The target was a GNAT family acetyltransferase from Pseudomonadota, possibly a single domain of the protein, with this sequence: MQIKPLTDKHDFHMAYPVMKQLRPHLLDEKQFIEQIQRQQLQNYVLLAMIEADDIIGLAGYRIQENLLYGRYLYVDDLVISESQRSAGYGARLLRAVMEIAKHHECDEFVLDTGLSMALAQKFYFRQGLLTQAIRFRNRLSQLV

The starting design was a 73-residue helical minibinder: SEEEAKEIKELLDFLAEMIEEQGKSNEEASKSYANPLKSQAALINKDDYPELYDKAQSLIEIAYDSIEELQSQ

A model of the two together, with the target as the first chain:
């Protein structure tokens, strides 16, 4: 079992089916890869948990800075492959990302999950995270 | 759906335990647990799942009572 950042198009090709589990709207692999590459220009790192050349899980994160949190790590994406699901893999991957935040001297470790995502909420509470804020959204791309 | 209600019940059972263990001595934790209770209660169809709905409402009340007590100290 190894945990490493993915960096090239071959890696992203292998990651696509697992990320699509979390983001089913990603219907086109080429567009997925191009978006990951654009996100990399904005400090995004796609971390993979790998066993015997199989991707077990993915964590997409960004180390950023703002006036509210100072230096912080934000977890954009967290997913475990359905073919490899175990109660321990998600926790192991999340802990690895938290160690990365500590290594980069982040002041905060931040993520969001949906209001209706009961099991994800339970998972994050079990990992010791607490809720702090309410997220508000206005969708701007509703033109037809 | 029955699957969604089962998942909600699993979260509510866990939060009931956390409120009892930490909520009476930690205001930040109590506030943190109260938010998902409200959002989950809003998702429960009271006519289809009255016991689950009542459990969520009861836990909301307990969480806010704990917050109020801690703030009065």
């Amino acid at each position: 079992m190894q945990i490493k950042p993915l960096t090239d198009k071959h890696d992203f090709h292998m990651a696509y089916p697992v990320m699509k589990q979390l983001r089913p709207h990603l219907l086109d692999e080429k567009q997925f890869i191009e978006q990951i590459q654009r996100q990399q220009l904005q400090n995004y790192v796609l971390l993979a948990m790998i066993e015997a050349d199989d991707i077990i899980g993915l964590a997409g994160y960004r180390i950023q800075e703002n006036l509210l949190y100072g230096r912080y790590l934000y977890v954009d994406d967290l997913v475990i492959s359905e073919s490899q699901r175990s109660a321990g893999y998600g926790a192991r991957l999340l802990r690895a990302v938290m160690e990365i935040a500590k290594h980069h001297e982040c002041d905060e470790f931040v993520l969001d999950t949906g209001l209706s995502m009961a099991l994800a909420q339970k998972f994050y509470f079990r990992q010791g995270l607490l809720t702090q804020a309410i997220r508000f959204r206005n969708r701007l791309s509703q033109l037809v | 759906s029955e699957e969604e209600a089962k998942e909600i019940k699993e979260l509510l059972d866990f939060l009931a335990e956390m409120i009892e263990e930490q909520g009476k001595s930690n205001e930040e934790a109590s506030k943190s647990y109260a938010n998902p209770l409200k959002s989950q209660a809003a998702l429960i169809n009271k006519d289809d799942y009255p016991e689950l709905y009542d459990k969520a409402q009861s836990l909301i009340e307990i969480a806010y009572d704990s917050i109020e007590e801690l703030q009065s100290q």

The site on the target comprised a helical stretch (Ala118, Leu119, Gln121, Lys122, Phe125 and Arg126) and flanking loops, with Leu115 and Ser116 on one side and Leu130, Thr131 and Gln132 on the other. The binder's first helix lay against the helical stretch, while its second reached Phe125 and both loops. All structures and binding outcomes here were computed, not measured. Each variant was built on and compared with the best design so far, called the working design.

## Gln40Val

Gln40, in the binder's second helix, hydrogen-bonded to the backbone of target Leu115. With valine there, the interaction was predicted to keep about the same strength. Val40 only grazed target Leu115 and Gln121, while binder Asn35 gained packing and a hydrogen bond with target Thr131, perhaps offsetting the lost bond. Gln40 was retained.

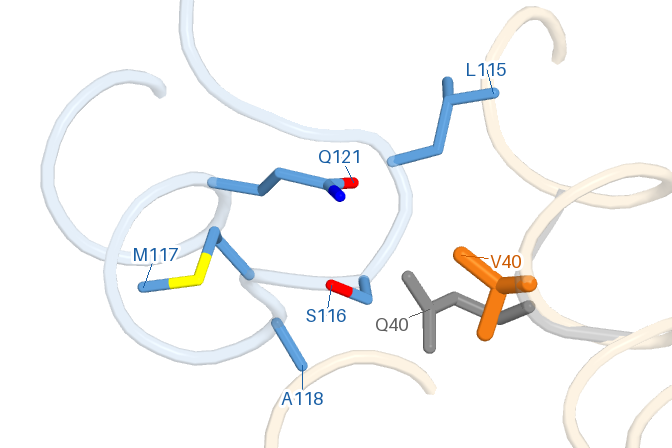
Gln40Val near target Leu115, Ala118 and Gln121, with the old side chain in gray, the new one in orange and target residues in blue. In every panel, a dashed line is a polar contact in that particular model; only those that persist from model to model count as bonds in the text.

## Glu7Asp and Pro36Ala

Glu7, in the binder's first helix, rested against target Leu119, and Pro36, in the second, against target Phe125. Predicted binding went up, and both replacements entered the working design.

The new residues kept the same partners. Binder Ala29 now met target Leu130, although binder Ser39 left target Leu115 and the backbone of binder Ser32 lost its hydrogen bond to target Thr131. Removing a proline may have regularized the helix, but neither replacement was tested alone.

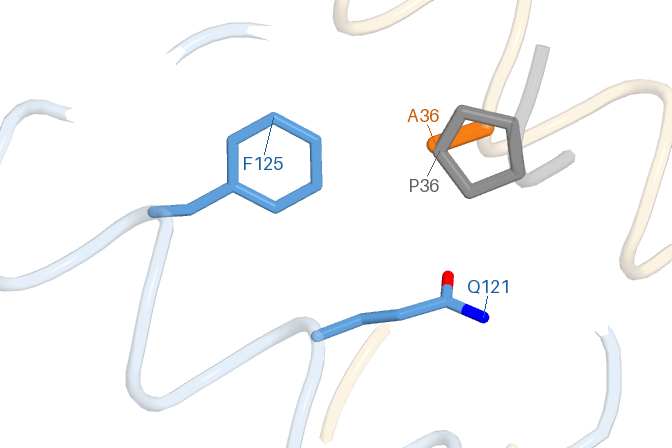
Pro36Ala beside target Gln121 and Phe125.

## Ala29Leu and Ser32Met

Binder Ala29 and Ser32 both touched target Leu130, and the serine also hydrogen-bonded to target Thr131. The modelled consequence of enlarging both was a large loss in binding. The binder could no longer be placed reliably on the target. Crowding or the loss of the serine hydroxyl could have been responsible, and neither replacement was kept.

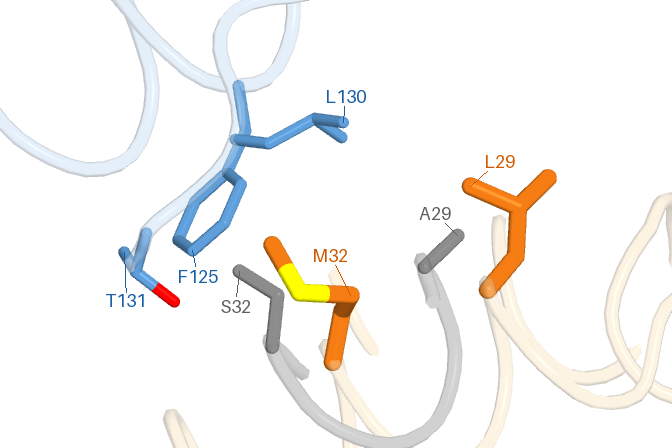
Ala29Leu and Ser32Met with target Phe125, Leu130 and Thr131.

## Leu15Asp

Leu15, in the binder's first helix, lay against target Phe125. With aspartate in its place, binding was expected to decrease sharply. No dependable bound structure emerged, plausibly because burying a carboxylate against an aromatic ring strips away its water without supplying a polar partner. Leu15 stayed.

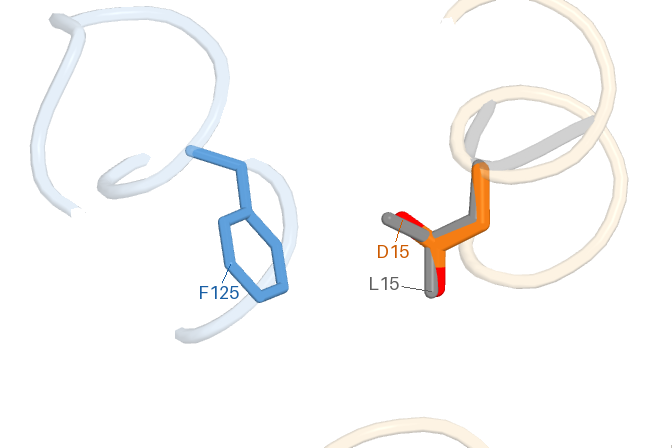
Leu15Asp next to target Phe125.

## Glu10Gln

Binder Glu10 touched target Leu119 and Lys122, forming a salt bridge with the lysine. Against the working design, the computed outcome was essentially flat. Gln10 kept only the Leu119 contact, suggesting that the salt bridge added little, as is common when water competes for the charges. The working design was unchanged.

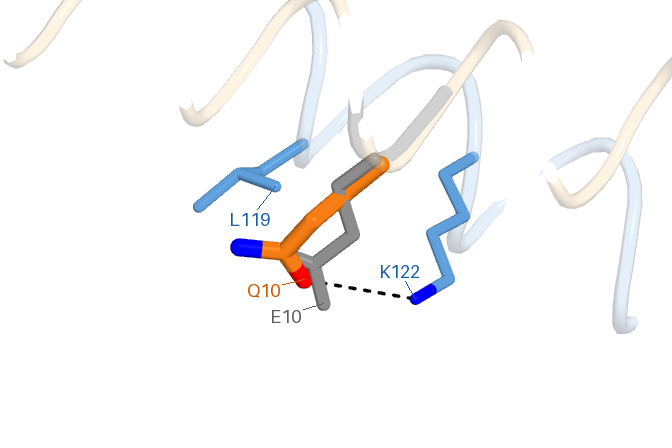
Glu10Gln with target Leu119 and Lys122.

## Leu43Ile

Leu43, in the binder's second helix, sat against target Ser116. Introducing isoleucine left the predicted grip about the same. Ile43 met the same serine, so this edge of the site seemed indifferent to where the side chain branched. Leucine was retained.

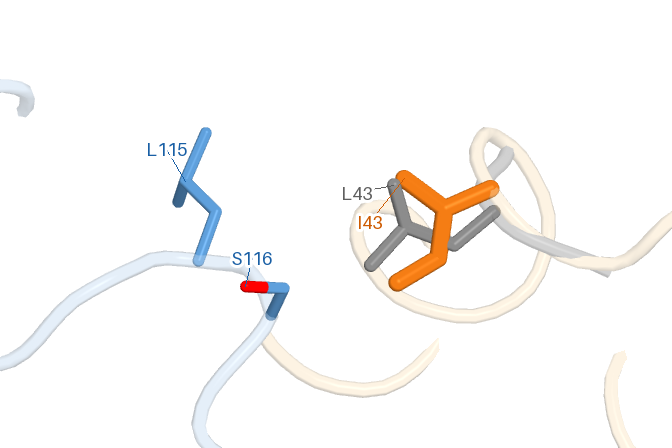
Leu43Ile beside target Leu115 and Ser116.

## Leu11Ala

Binder Leu11 nestled among target Ala118, Gln121 and Lys122. The alanine variant's interaction was predicted to lose strength. Ala11 reached only Ala118, which binder Gln40 now also touched. A methyl group probably left too much of the leucine's space empty, and the replacement was dropped.

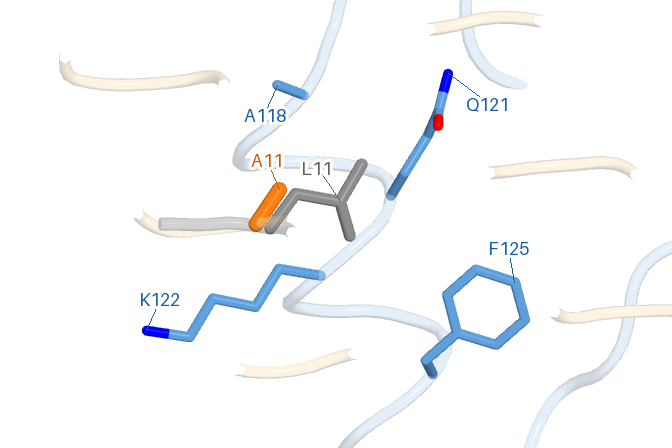
Leu11Ala with target Ala118, Gln121, Lys122 and Phe125.

## Tyr33Trp

Tyr33, in the binder's second helix, leaned on target Phe125. Modelled binding went down steeply with tryptophan, and the binder's placement became uncertain. The larger ring system may not have fitted, though there were no reliable contacts to confirm this. Tyr33 stayed.

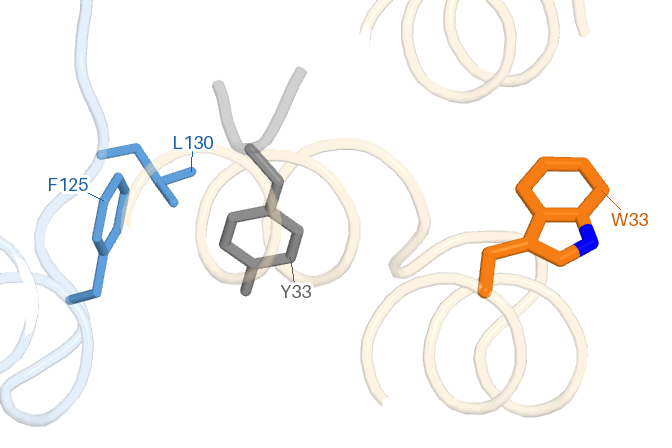
Tyr33Trp laid onto the earlier design's pose, near target Phe125 and Leu130.

## Asp7Leu

Binder Asp7 touched target Leu119. Exchanging it for leucine brought a large predicted loss in binding, with no trustworthy arrangement of the complex. A hydrophobic neighbor was apparently not enough to make this a hydrophobic position, and the acid may have mattered for its charge or its ease of solvation. Asp7 was kept.

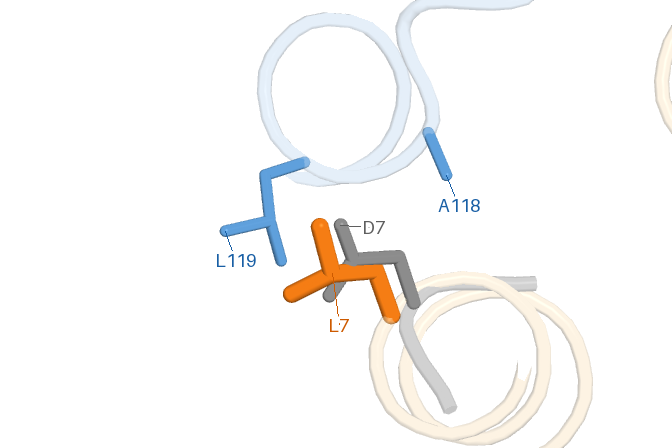
Asp7Leu near target Ala118 and Leu119.

## Gln40Asn

Binder Gln40 still hydrogen-bonded to the backbone of target Leu115. Once it was shortened to asparagine, binding was expected to increase. Asn40 bonded to target Gln121 instead. Since valine had made little difference, the benefit probably came from a better-placed amide and not from shortening alone. Asn40 joined the working design.

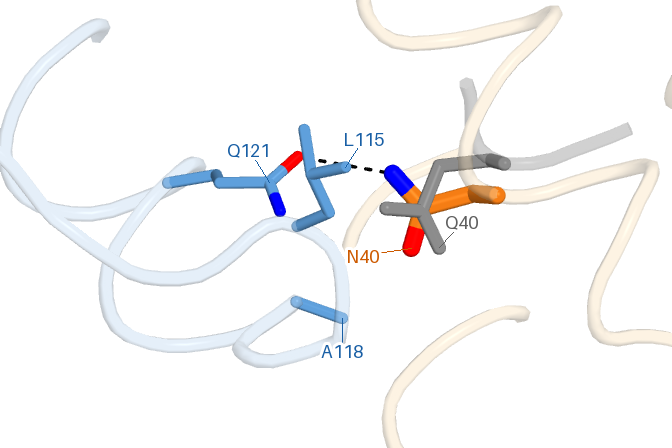
Gln40Asn with target Leu115, Ala118 and Gln121.

## Tyr64Glu

Tyr64, in the binder's third helix, had no lasting contact with the target. The computed outcome for glutamate was positive for binding, and it was carried forward. Glu64 made no steady contact either, so the interface did not explain the gain. An effect on the binder's fold or overall charge was possible.

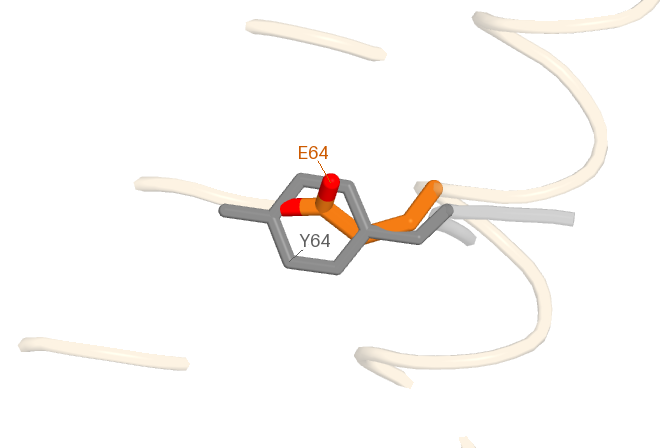
Tyr64Glu, with no target residue close enough to be drawn.

## Leu11Met

Binder Leu11 remained in contact with target Ala118, Gln121 and Lys122. Putting methionine there greatly loosened the predicted grip. Met11 kept those partners and even added target Phe125, so the contacts alone did not account for the result. Leucine's branched, less flexible shape may have fitted better, and it was retained.

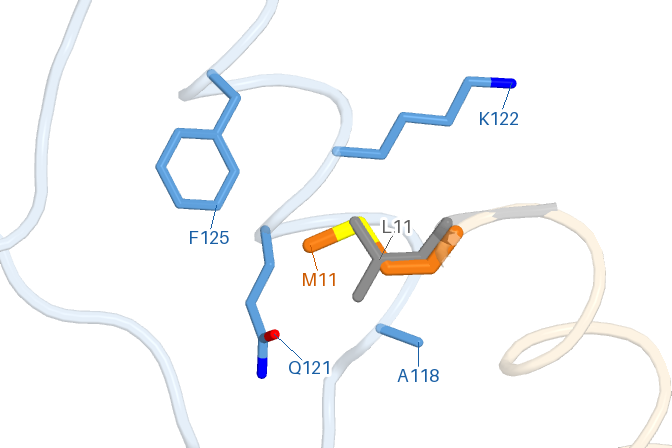
Leu11Met among target Ala118, Gln121, Lys122 and Phe125.

## Asp7Arg

Binder Asp7, beside target Leu119, was replaced by a long, positively charged residue. The modelled interaction lost a great deal of strength. Arg7 still touched Leu119, but binder Glu10 no longer packed against target Lys122. Reversing the charge may have been unfavorable near a target helix bearing Lys122 and Arg126. The variant was set aside.

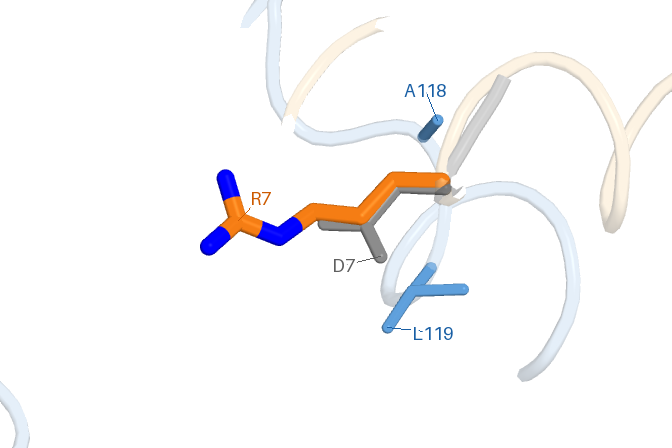
Asp7Arg beside target Ala118 and Leu119.

## Asp7Phe

The same binder aspartate, against target Leu119, was next exchanged for phenylalanine. Predicted binding went down, and Asp7 stayed. Phe7 kept the Leu119 contact, while binder Glu10 again lost its packing against target Lys122. The bulky ring cost less than leucine had, so size alone was a poor explanation. What leucine, arginine and phenylalanine shared was the removal of the negative charge.

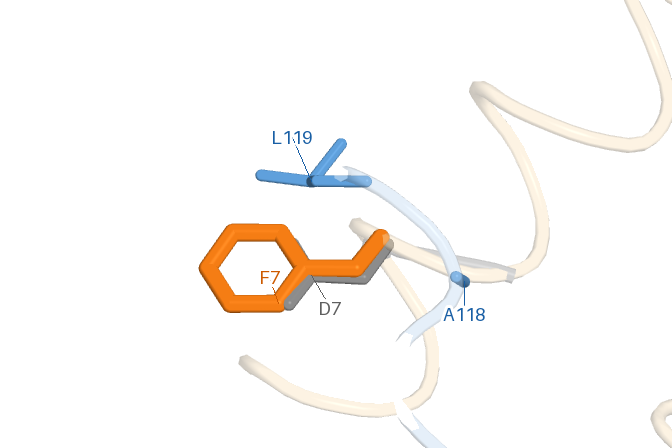
Asp7Phe with target Ala118 and Leu119.

## Ser32Asn

Binder Ser32 lay against target Leu130 and Thr131, hydrogen-bonding to the threonine's backbone and side chain. The computed consequence of asparagine was a large loss in binding. Asn32 preserved all these contacts, which left the loss unexplained. Together with the earlier variant containing Met32, it suggested that this spot suited a small residue. Serine was kept.

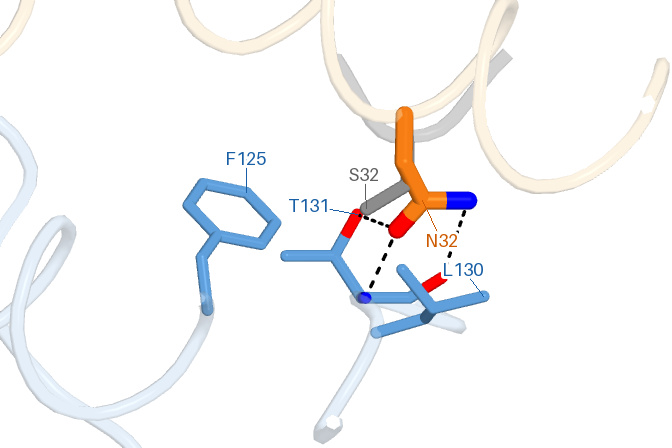
Ser32Asn near target Phe125, Leu130 and Thr131.

## Leu11Trp

Binder Leu11, amid target Ala118, Gln121 and Lys122, was replaced by tryptophan. Binding was expected to fall far below that of the working design, and no reliable binding position was found. The indole was probably too bulky for a space where alanine and methionine had also fared worse than leucine. Leu11 stayed.

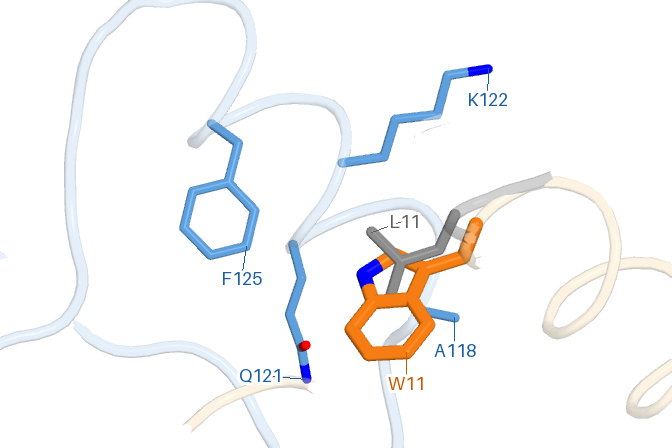
Leu11Trp with target Ala118, Gln121, Lys122 and Phe125.

## Glu10Lys and Tyr33Phe

Binder Glu10 touched target Leu119 and paired with target Lys122, while binder Tyr33 met target Phe125. Compared with the working design, the computed outcome was negative for binding. Lys10 kept only Leu119, and Phe33 still met Phe125. Losing the salt bridge had been tolerated with glutamine, so repulsion from Lys122 or the missing tyrosine hydroxyl seemed likelier causes. The variant could not separate them, and neither replacement was adopted.

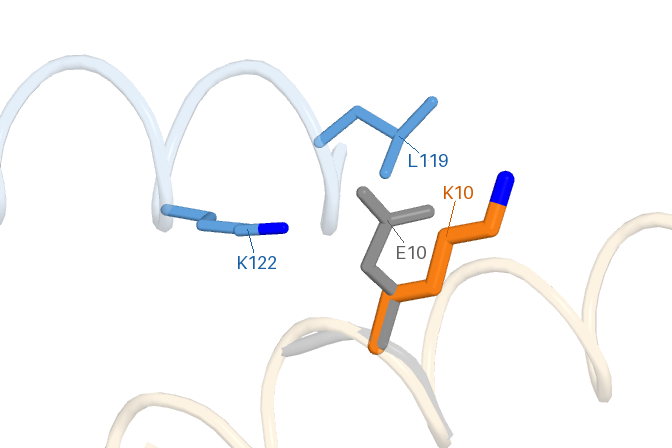
Glu10Lys beside target Leu119 and Lys122.

## The final design

The best design overall carried Glu7Asp, Pro36Ala, Gln40Asn and Tyr64Glu: SEEEAKDIKELLDFLAEMIEEQGKSNEEASKSYANALKSNAALINKDDYPELYDKAQSLIEIAEDSIEELQSQ

It was predicted to bind far better than the starting design. Its interface was modelled with confidence and included a hydrogen bond from binder Glu28 to target Gln132.

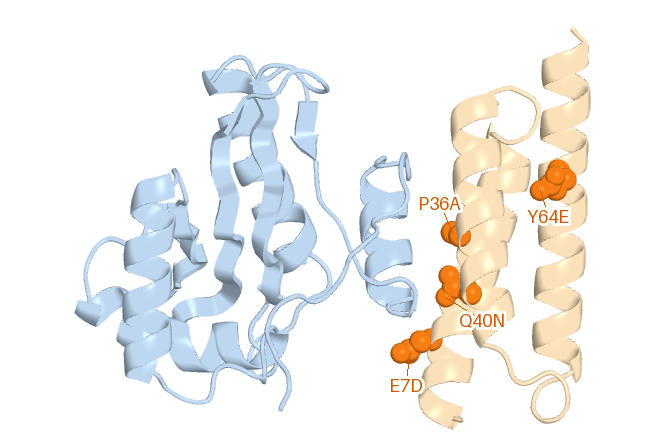
The final complex, with the target in pale blue, the binder in pale orange and the side chains that differ from the start as orange spheres.

## What the target wanted

The predictions favored a closely fitted hydrophobic center. Binder Leu11 sat among target Ala118, Gln121 and Lys122, while binder Phe14 (never varied), Leu15, Tyr33 and Ala36 gathered around target Phe125. Around that center they favored short polar side chains on the binder: Ser32 bonding to target Thr131, Asn40 bonding to target Gln121, and an acidic residue at position 7. Asp7 and Ala36 were shown to improve on the start only as a pair, and Glu64 helped from outside the interface.

The binder tolerated glutamine at position 10 and isoleucine at 43. The predictions argued against shrinking, enlarging or reshaping Leu11, placing an acid at 15, enlarging 32 or 33, and putting a hydrophobic or positive side chain at 7. Keeping or adding contacts did not ensure better predicted binding, which appeared to depend more on the shape and charge of the side chain making them.